# Side-chain replacements in a nanobody against the YjdM C-terminal domain

A lysine in one loop of the target, a YjdM C-terminal domain-containing protein, marked the binding site: the nanobody's CDR3 both paired with its backbone and rested against it. All structures and outcomes described here were computed, and no binding experiment backed them.

Target sequence: MSEEYVYDEATGEWVPAGEVSAATPASDGMEVRDSVGNLLADGDAVTLIKDLKVKGTSQTLKRGTAIKSIRLTGDPQEIDCRFDGIKGLVLRAEFVKKR

Starting nanobody: QVQLQESGGGLVAAGGSLRLSCAASGNIFRIRGMGWYRQAPGKERELVASITSKGYIKYADSVKGRFTISRDNAKNTVYLAMASLKPEDTAVYYCAAYIYLGDYDPGTAYLKKYYWGQGTQVTVSS

Computed backbone of the complex, before any changes:
Amino acid sequence: MSEEYVYDEATGEWVPAGEVSAATPASDGMEVRDSVGNLLADGDAVTLIKDLKVKGTSQTLKRGTAIKSIRLTGDPQEIDCRFDGIKGLVLRAEFVKKR
Amino acid sequence: QVQLQESGGGLVAAGGSLRLSCAASGNIFRIRGMGWYRQAPGKERELVASITSKGYIKYADSVKGRFTISRDNAKNTVYLAMASLKPEDTAVYYCAAYIYLGDYDPGTAYLKKYYWGQGTQVTVSS
Repeated sequence: MSEEYVYDEATGEWVPAGEVSAATPASDGMEVRDSVGNLLADGDAVTLIKDLKVKGTSQTLKRGTAIKSIRLTGDPQEIDCRFDGIKGLVLRAEFVKKR
Repeated sequence: QVQLQESGGGLVAAGGSLRLSCAASGNIFRIRGMGWYRQAPGKERELVASITSKGYIKYADSVKGRFTISRDNAKNTVYLAMASLKPEDTAVYYCAAYIYLGDYDPGTAYLKKYYWGQGTQVTVSS
């Protein structure tokens, strides 16, 4: 038997073909909030509230690091950002505070 | 490790519709999101629409209500249905997919790696 993976619209995960759910609640414009409940938007500046190891590297972003401009991904718990020449850095919104 | 094949671009009159397709192959198991970007002459490439592996969708404000992103589980394909097209939508449209480098751990930060299609021209005439 082969393990074929398909996108499960209900969970948003690629899953084995036999595990597909029926529902996909796609949500445009979901609110993204920082560690203290502030609403985040594209272009906001934020700071880290804790040290974060960057997975796949030896780099750690220190608490207090400023990120000049974020982008929202559509996931209510994520932000996409660019810091100090690093592109495509993804963090959880709960690890930042809006400036 | 991820290959993207776009199709569906072309010339269309204002008010018309087009449907773009992007089929993903290769190491599709690791894809965390896919989407469409566009670049008009003299402008920077901008996000049009994206869908994450969890099903979260984001649209650029300029296309909300007119464009719809969707996917077909069986074909590993994402679509962009474009309706009520305007001359301002004229651009090269690129499919993109991304993975997170390293194993998933929600308590850390990740780097994205993007894979891009070759682009397909959409031209909307007055």

Numbering ran sequentially along each chain, without an antibody scheme. In the starting CDR3, A109 made backbone hydrogen bonds with target K53 and K55, Y110 with target V90, and K112 with target G88. Binder K112 also formed a salt bridge with target D80, and binder Y100 hydrogen-bonded to target E78. In CDR2, Y56 lay against target M30 and G74 to P76, while binder K54 and K58 paired with target D75 and D42, respectively.

## 1. L111V

L111V improved the modelled interface and became the working design. The leucine had touched target V54 and L89, whereas the shorter valine met target I86, and binder T108 gained contact with target K55. Valine may have fitted this hydrophobic patch better while favoring an extended CDR3 backbone.

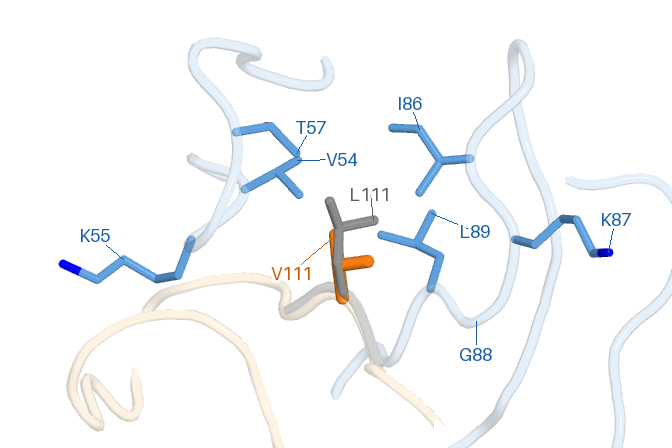
L111V near target V54, I86 and L89, with the old side chain gray, the new one orange and target residues blue. The close-ups each come from a single predicted structure, whose polar contacts are dashed; the description keeps to bonds found in a majority of the models.

## 2. T108A + Y110F

Predicted affinity was higher with T108A + Y110F, and both replacements were carried forward. Each removed a hydroxyl from CDR3. A108 kept contact with target K55 but left K53, and F110 preserved the tyrosine's contacts with target K55 and V90. The pose shifted, and binder K54 lost its salt bridge to target D75. These contacts did not explain the gain.

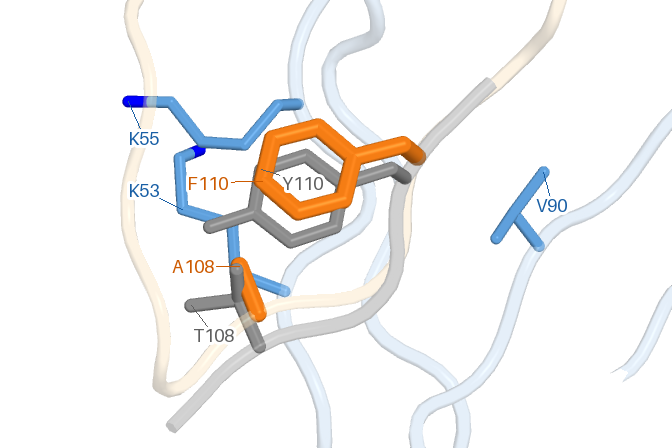
T108A + Y110F beside target K53, K55 and V90.

## 3. G55F + Y59P + G102E

The modelled interface deteriorated with G55F + Y59P + G102E. In CDR2, F55 reached target E9, A26 and S27, where glycine had made no lasting contact, but P59 largely withdrew from target D28. In CDR3, E102 settled against target K55 and G56. Losing two flexible glycines and adding a proline may have cost more than the new contacts returned.

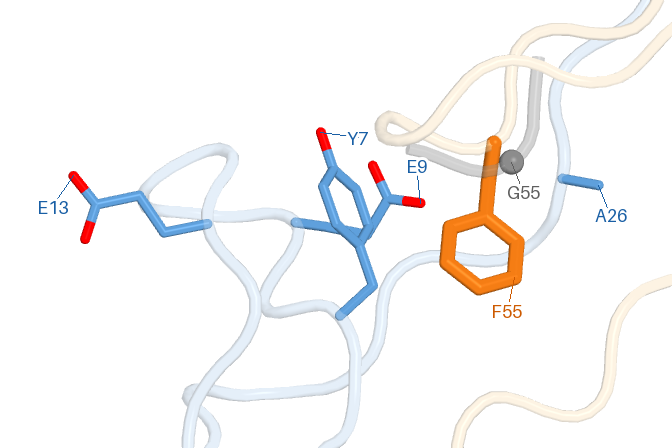
G55F with target Y7, E9, E13 and A26.

## 4. Y56R + G102Q + A108Q

Y56R + G102Q + A108Q gave much lower predicted affinity. R56 formed a salt bridge with target E9 but lacked the tyrosine's contact with target D75, and both glutamines engaged the target's K55 loop. As the pose moved, binder K58 left target T73 and binder V111 left target I86. The added polar bonds apparently failed to offset this disturbed packing.

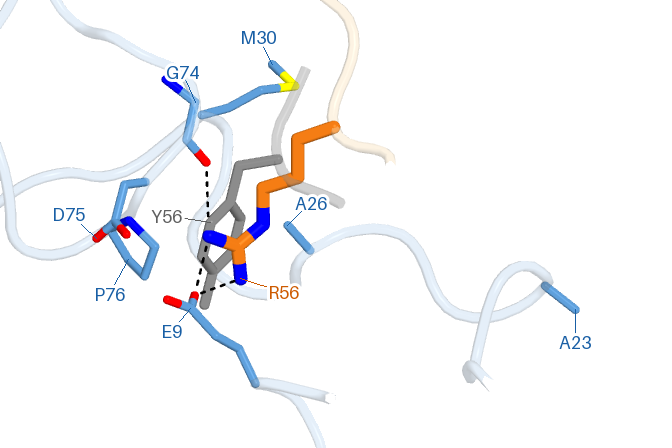
Y56R among target E9, M30, G74, D75 and P76.

## 5. Y59H + L101Q + K112F

Together, Y59H + L101Q + K112F were expected to hurt binding severely. In a shifted pose, H59 hydrogen-bonded to target D28, and Q101 stayed as peripheral as the leucine. F112 kept the backbone bond to target G88 but set a nonpolar ring against target D80 in place of a salt bridge, a likely source of the penalty.

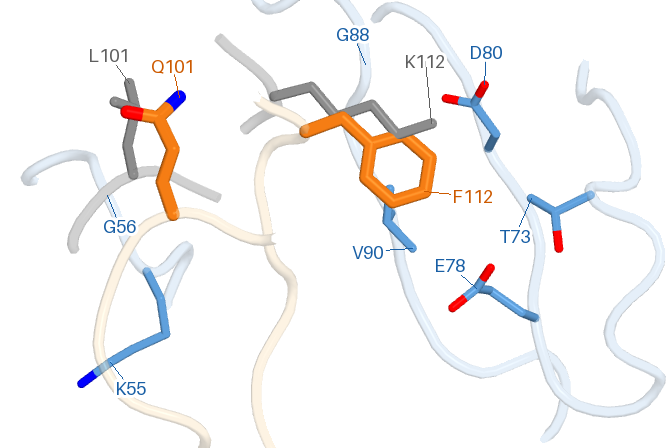
L101Q + K112F with target K55, G56, D80, G88 and V90.

## 6. Y59K + D105Q

Predicted affinity was about the same with Y59K + D105Q, so the working design stood. K59 only grazed target D28, on which the tyrosine had rested, and Q105 touched target K55 as the aspartate had. The pose moved, adding a backbone bond between binder I57 and target S27. A negative charge at binder position 105 appeared dispensable.

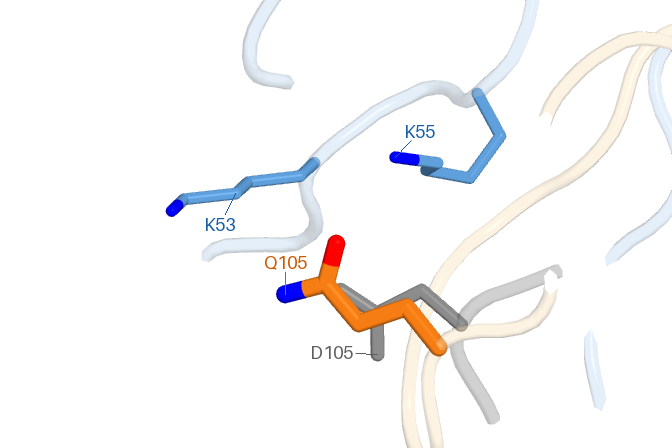
D105Q beside target K53 and K55.

## 7. F29V + F110L

F29V + F110L left predicted affinity essentially unchanged and was not kept. In CDR1, V29 gave up a marginal contact with target E3. L110 retained both the packing against target K55 and the backbone bond to target V90, suggesting that this position did not strictly require a ring.

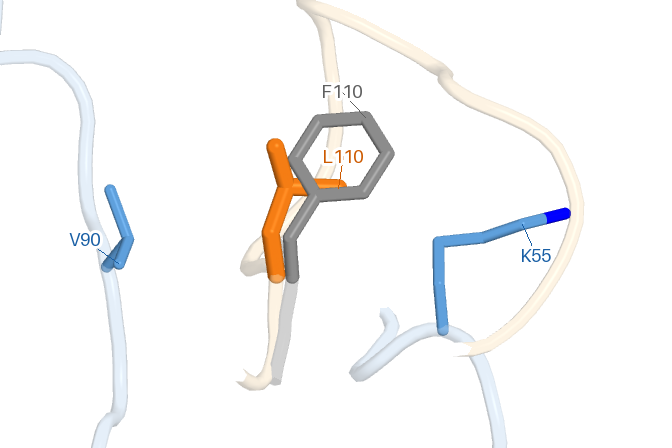
F110L near target K55 and V90, with the old binder laid onto the new pose.

## 8. Y59F

Y59F was expected neither to help nor to hurt, and was not adopted. Although the pose shifted, phenylalanine lay against target D28 as tyrosine had. The tyrosine hydroxyl therefore seemed to contribute little.

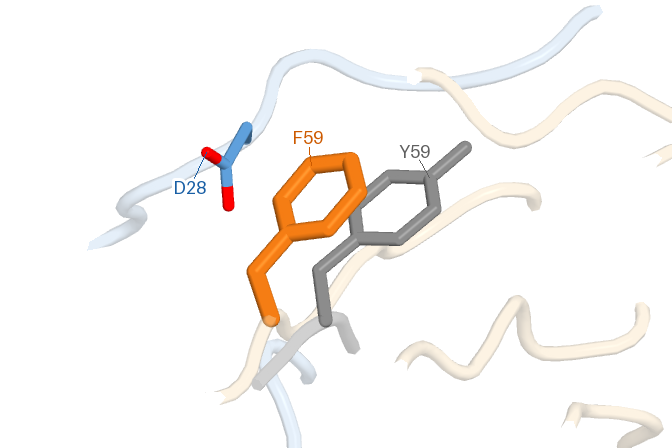
Y59F next to target D28.

## 9. K54T + Y59K + F110Y

Predicted affinity was lower with K54T + Y59K + F110Y. T54 brushed target D75, K59 now formed a salt bridge with target D28, and Y110 kept the phenylalanine's contacts. No lost contact accounted for the decline. A cost for the hydroxyl at binder position 110 would agree with design 2, but neither design isolated it.

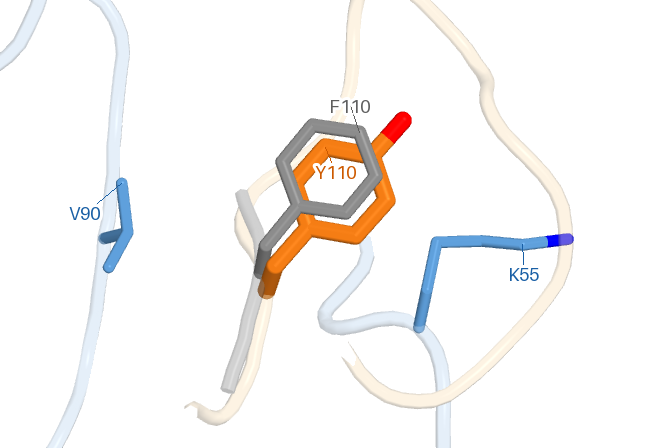
F110Y beside target K55 and V90.

## 10. R32Y + A109V + V111Q

With R32Y + A109V + V111Q, the modelled interface deteriorated sharply. In CDR1, Y32 lost the arginine's faint contact with target E78. V109 and Q111 kept their predecessors' contacts, both reached target L89, and the pose changed. Extra bulk at the first position and a polar amide at the second may have suited this hydrophobic patch poorly.

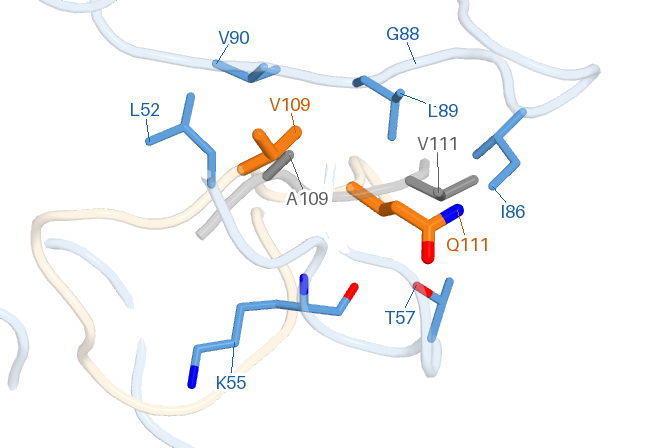
A109V + V111Q among target L52, K55, I86 and L89.

## 11. K112N

K112N alone made predicted affinity much lower. Asparagine preserved the backbone bond to target G88 but lost the salt bridge to target D80 and the packing against target V90. Lysine probably served twice here, with its charged tip on the acid and its long aliphatic stem on the valine. A restored salt bridge between binder K54 and target D75 did not compensate.

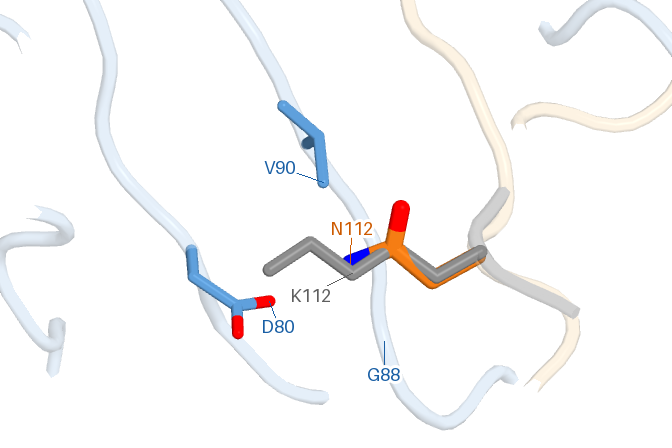
K112N with target D80, G88 and V90.

## 12. K54D + D103L + K112H

A large drop in predicted affinity followed K54D + D103L + K112H. D54 brought a like charge near target D75, and L103 remained at the fringe of target K55. In the shifted pose, H112 still touched target V90 and bonded to target G88, but made no salt bridge with target D80. That loss was common to all three replacements of binder K112, although repulsion may have added to it here.

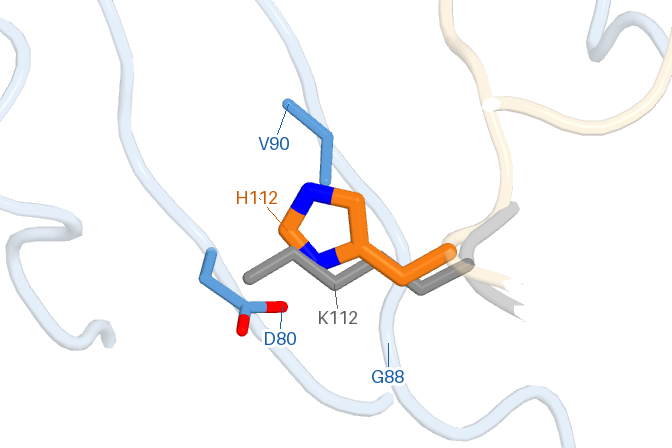
K112H with target D80, G88 and V90.

## 13. F110V

F110V was expected to hurt binding. Valine kept the contact with target K55 and the backbone bond to target V90, but the pose shifted, and packing was lost between binder Y100 and target E78 and between binder A109 and target L52. Since leucine had been tolerated, the shorter, β-branched shape was a more plausible cause than the missing ring.

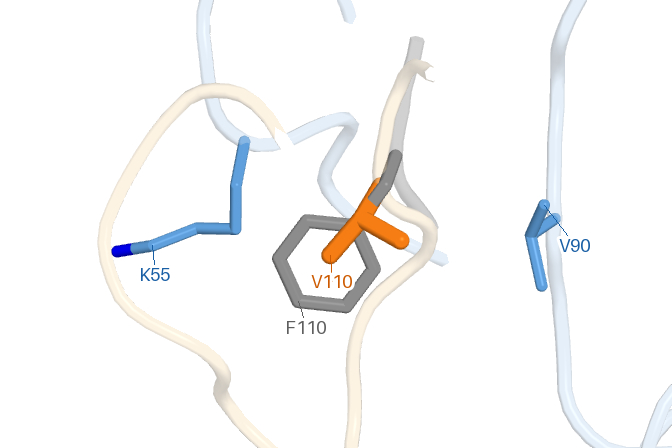
F110V beside target K55 and V90.

## 14. K54Y + Y100A + D103E

The modelled interface deteriorated under K54Y + Y100A + D103E. Y54 and E103, like the residues they replaced, made little or no contact. A100 lost the tyrosine's hydrogen bond to target E78 and its packing against E78 and V90, and binder F110 left target K55 for that vacated surface. Removal of Y100 was the likeliest cause, though it was not tested alone.

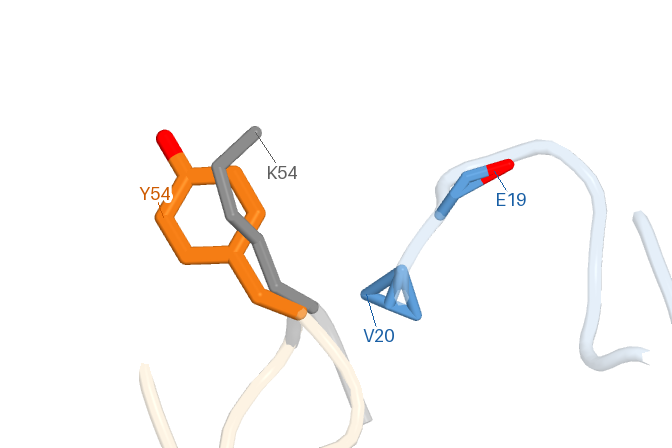
K54Y with target E19 and V20, the old binder superposed on the new pose.

## 15. F29S + Y59S + F110H

F29S + Y59S + F110H raised predicted affinity and became the working design. Where tyrosine had only leaned on target D28, S59 made both backbone and side-chain hydrogen bonds to it, and binder I57 also closed in. H110 kept the contacts with target K55 and V90, while S29 had no stable partner. A small hydroxyl donor plausibly let CDR2 approach the aspartate, but the three contributions were not separated.

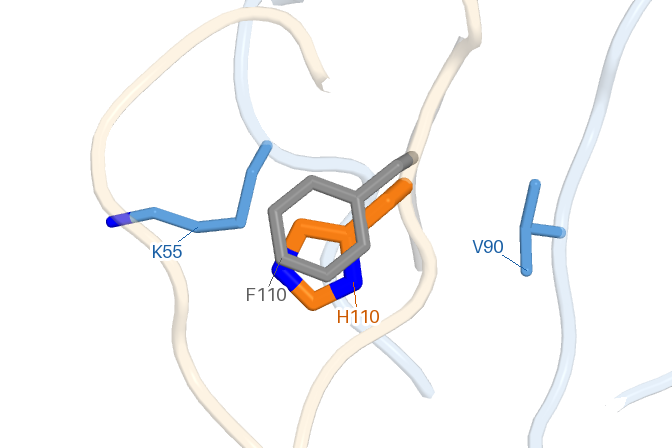
F110H beside target K55 and V90.

## 16. S59Q + L101G

Predicted affinity was much lower with S59Q + L101G. The longer Q59 lost both hydrogen bonds to target D28, and binder I57 lost its contact there too. G101 remained marginal to target K55 and G56, but may have loosened CDR3. New contacts, including a backbone bond from binder V111 to target K55, did not make up the difference.

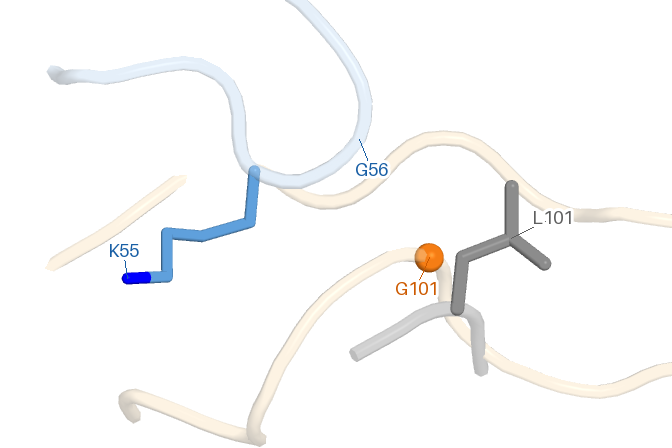
L101G near target K55 and G56.

## The final design and the target's preferences

Design 15 was the best overall, carrying F29S + Y59S + T108A + Y110H + L111V relative to the start. Its predicted affinity was much higher than that of the starting nanobody, and its interface was modelled with confidence.

Final sequence: QVQLQESGGGLVAAGGSLRLSCAASGNISRIRGMGWYRQAPGKERELVASITSKGYIKSADSVKGRFTISRDNAKNTVYLAMASLKPEDTAVYYCAAYIYLGDYDPGAAHVKKYYWGQGTQVTVSS

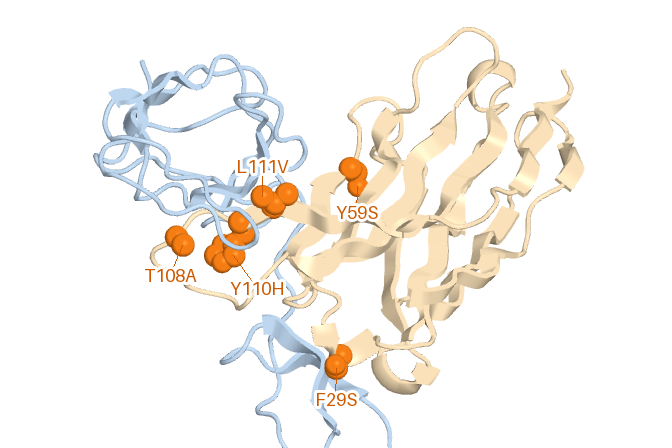
The final complex, with the target pale blue, the binder pale orange and side chains that differ from the start as orange spheres.

The predictions favored a CDR3 whose backbone paired with target K53, K55, G88 and V90. The clearest side-chain requirement was a long, positive residue at binder position 112, where lysine met target D80 and V90. The best designs had alanines at binder positions 108 and 109, a compact hydrophobic valine at 111, and phenylalanine or histidine at 110, where leucine also appeared acceptable. They retained binder Y100 against target E78 and V90.

In CDR2, the favored arrangement placed an aromatic Y56 on target G74 to P76, a positive K58 at target D42, and a small hydrogen-bonding S59 at target D28. A salt bridge to target D75 appeared unnecessary. Single replacements argued against asparagine at binder position 112 and valine at 110. Combined replacements argued less directly against arginine at 56, alanine at 100, added bulk at 109 and a polar side chain at 111. Extra contacts elsewhere did not rescue predicted affinity when these central positions were disturbed.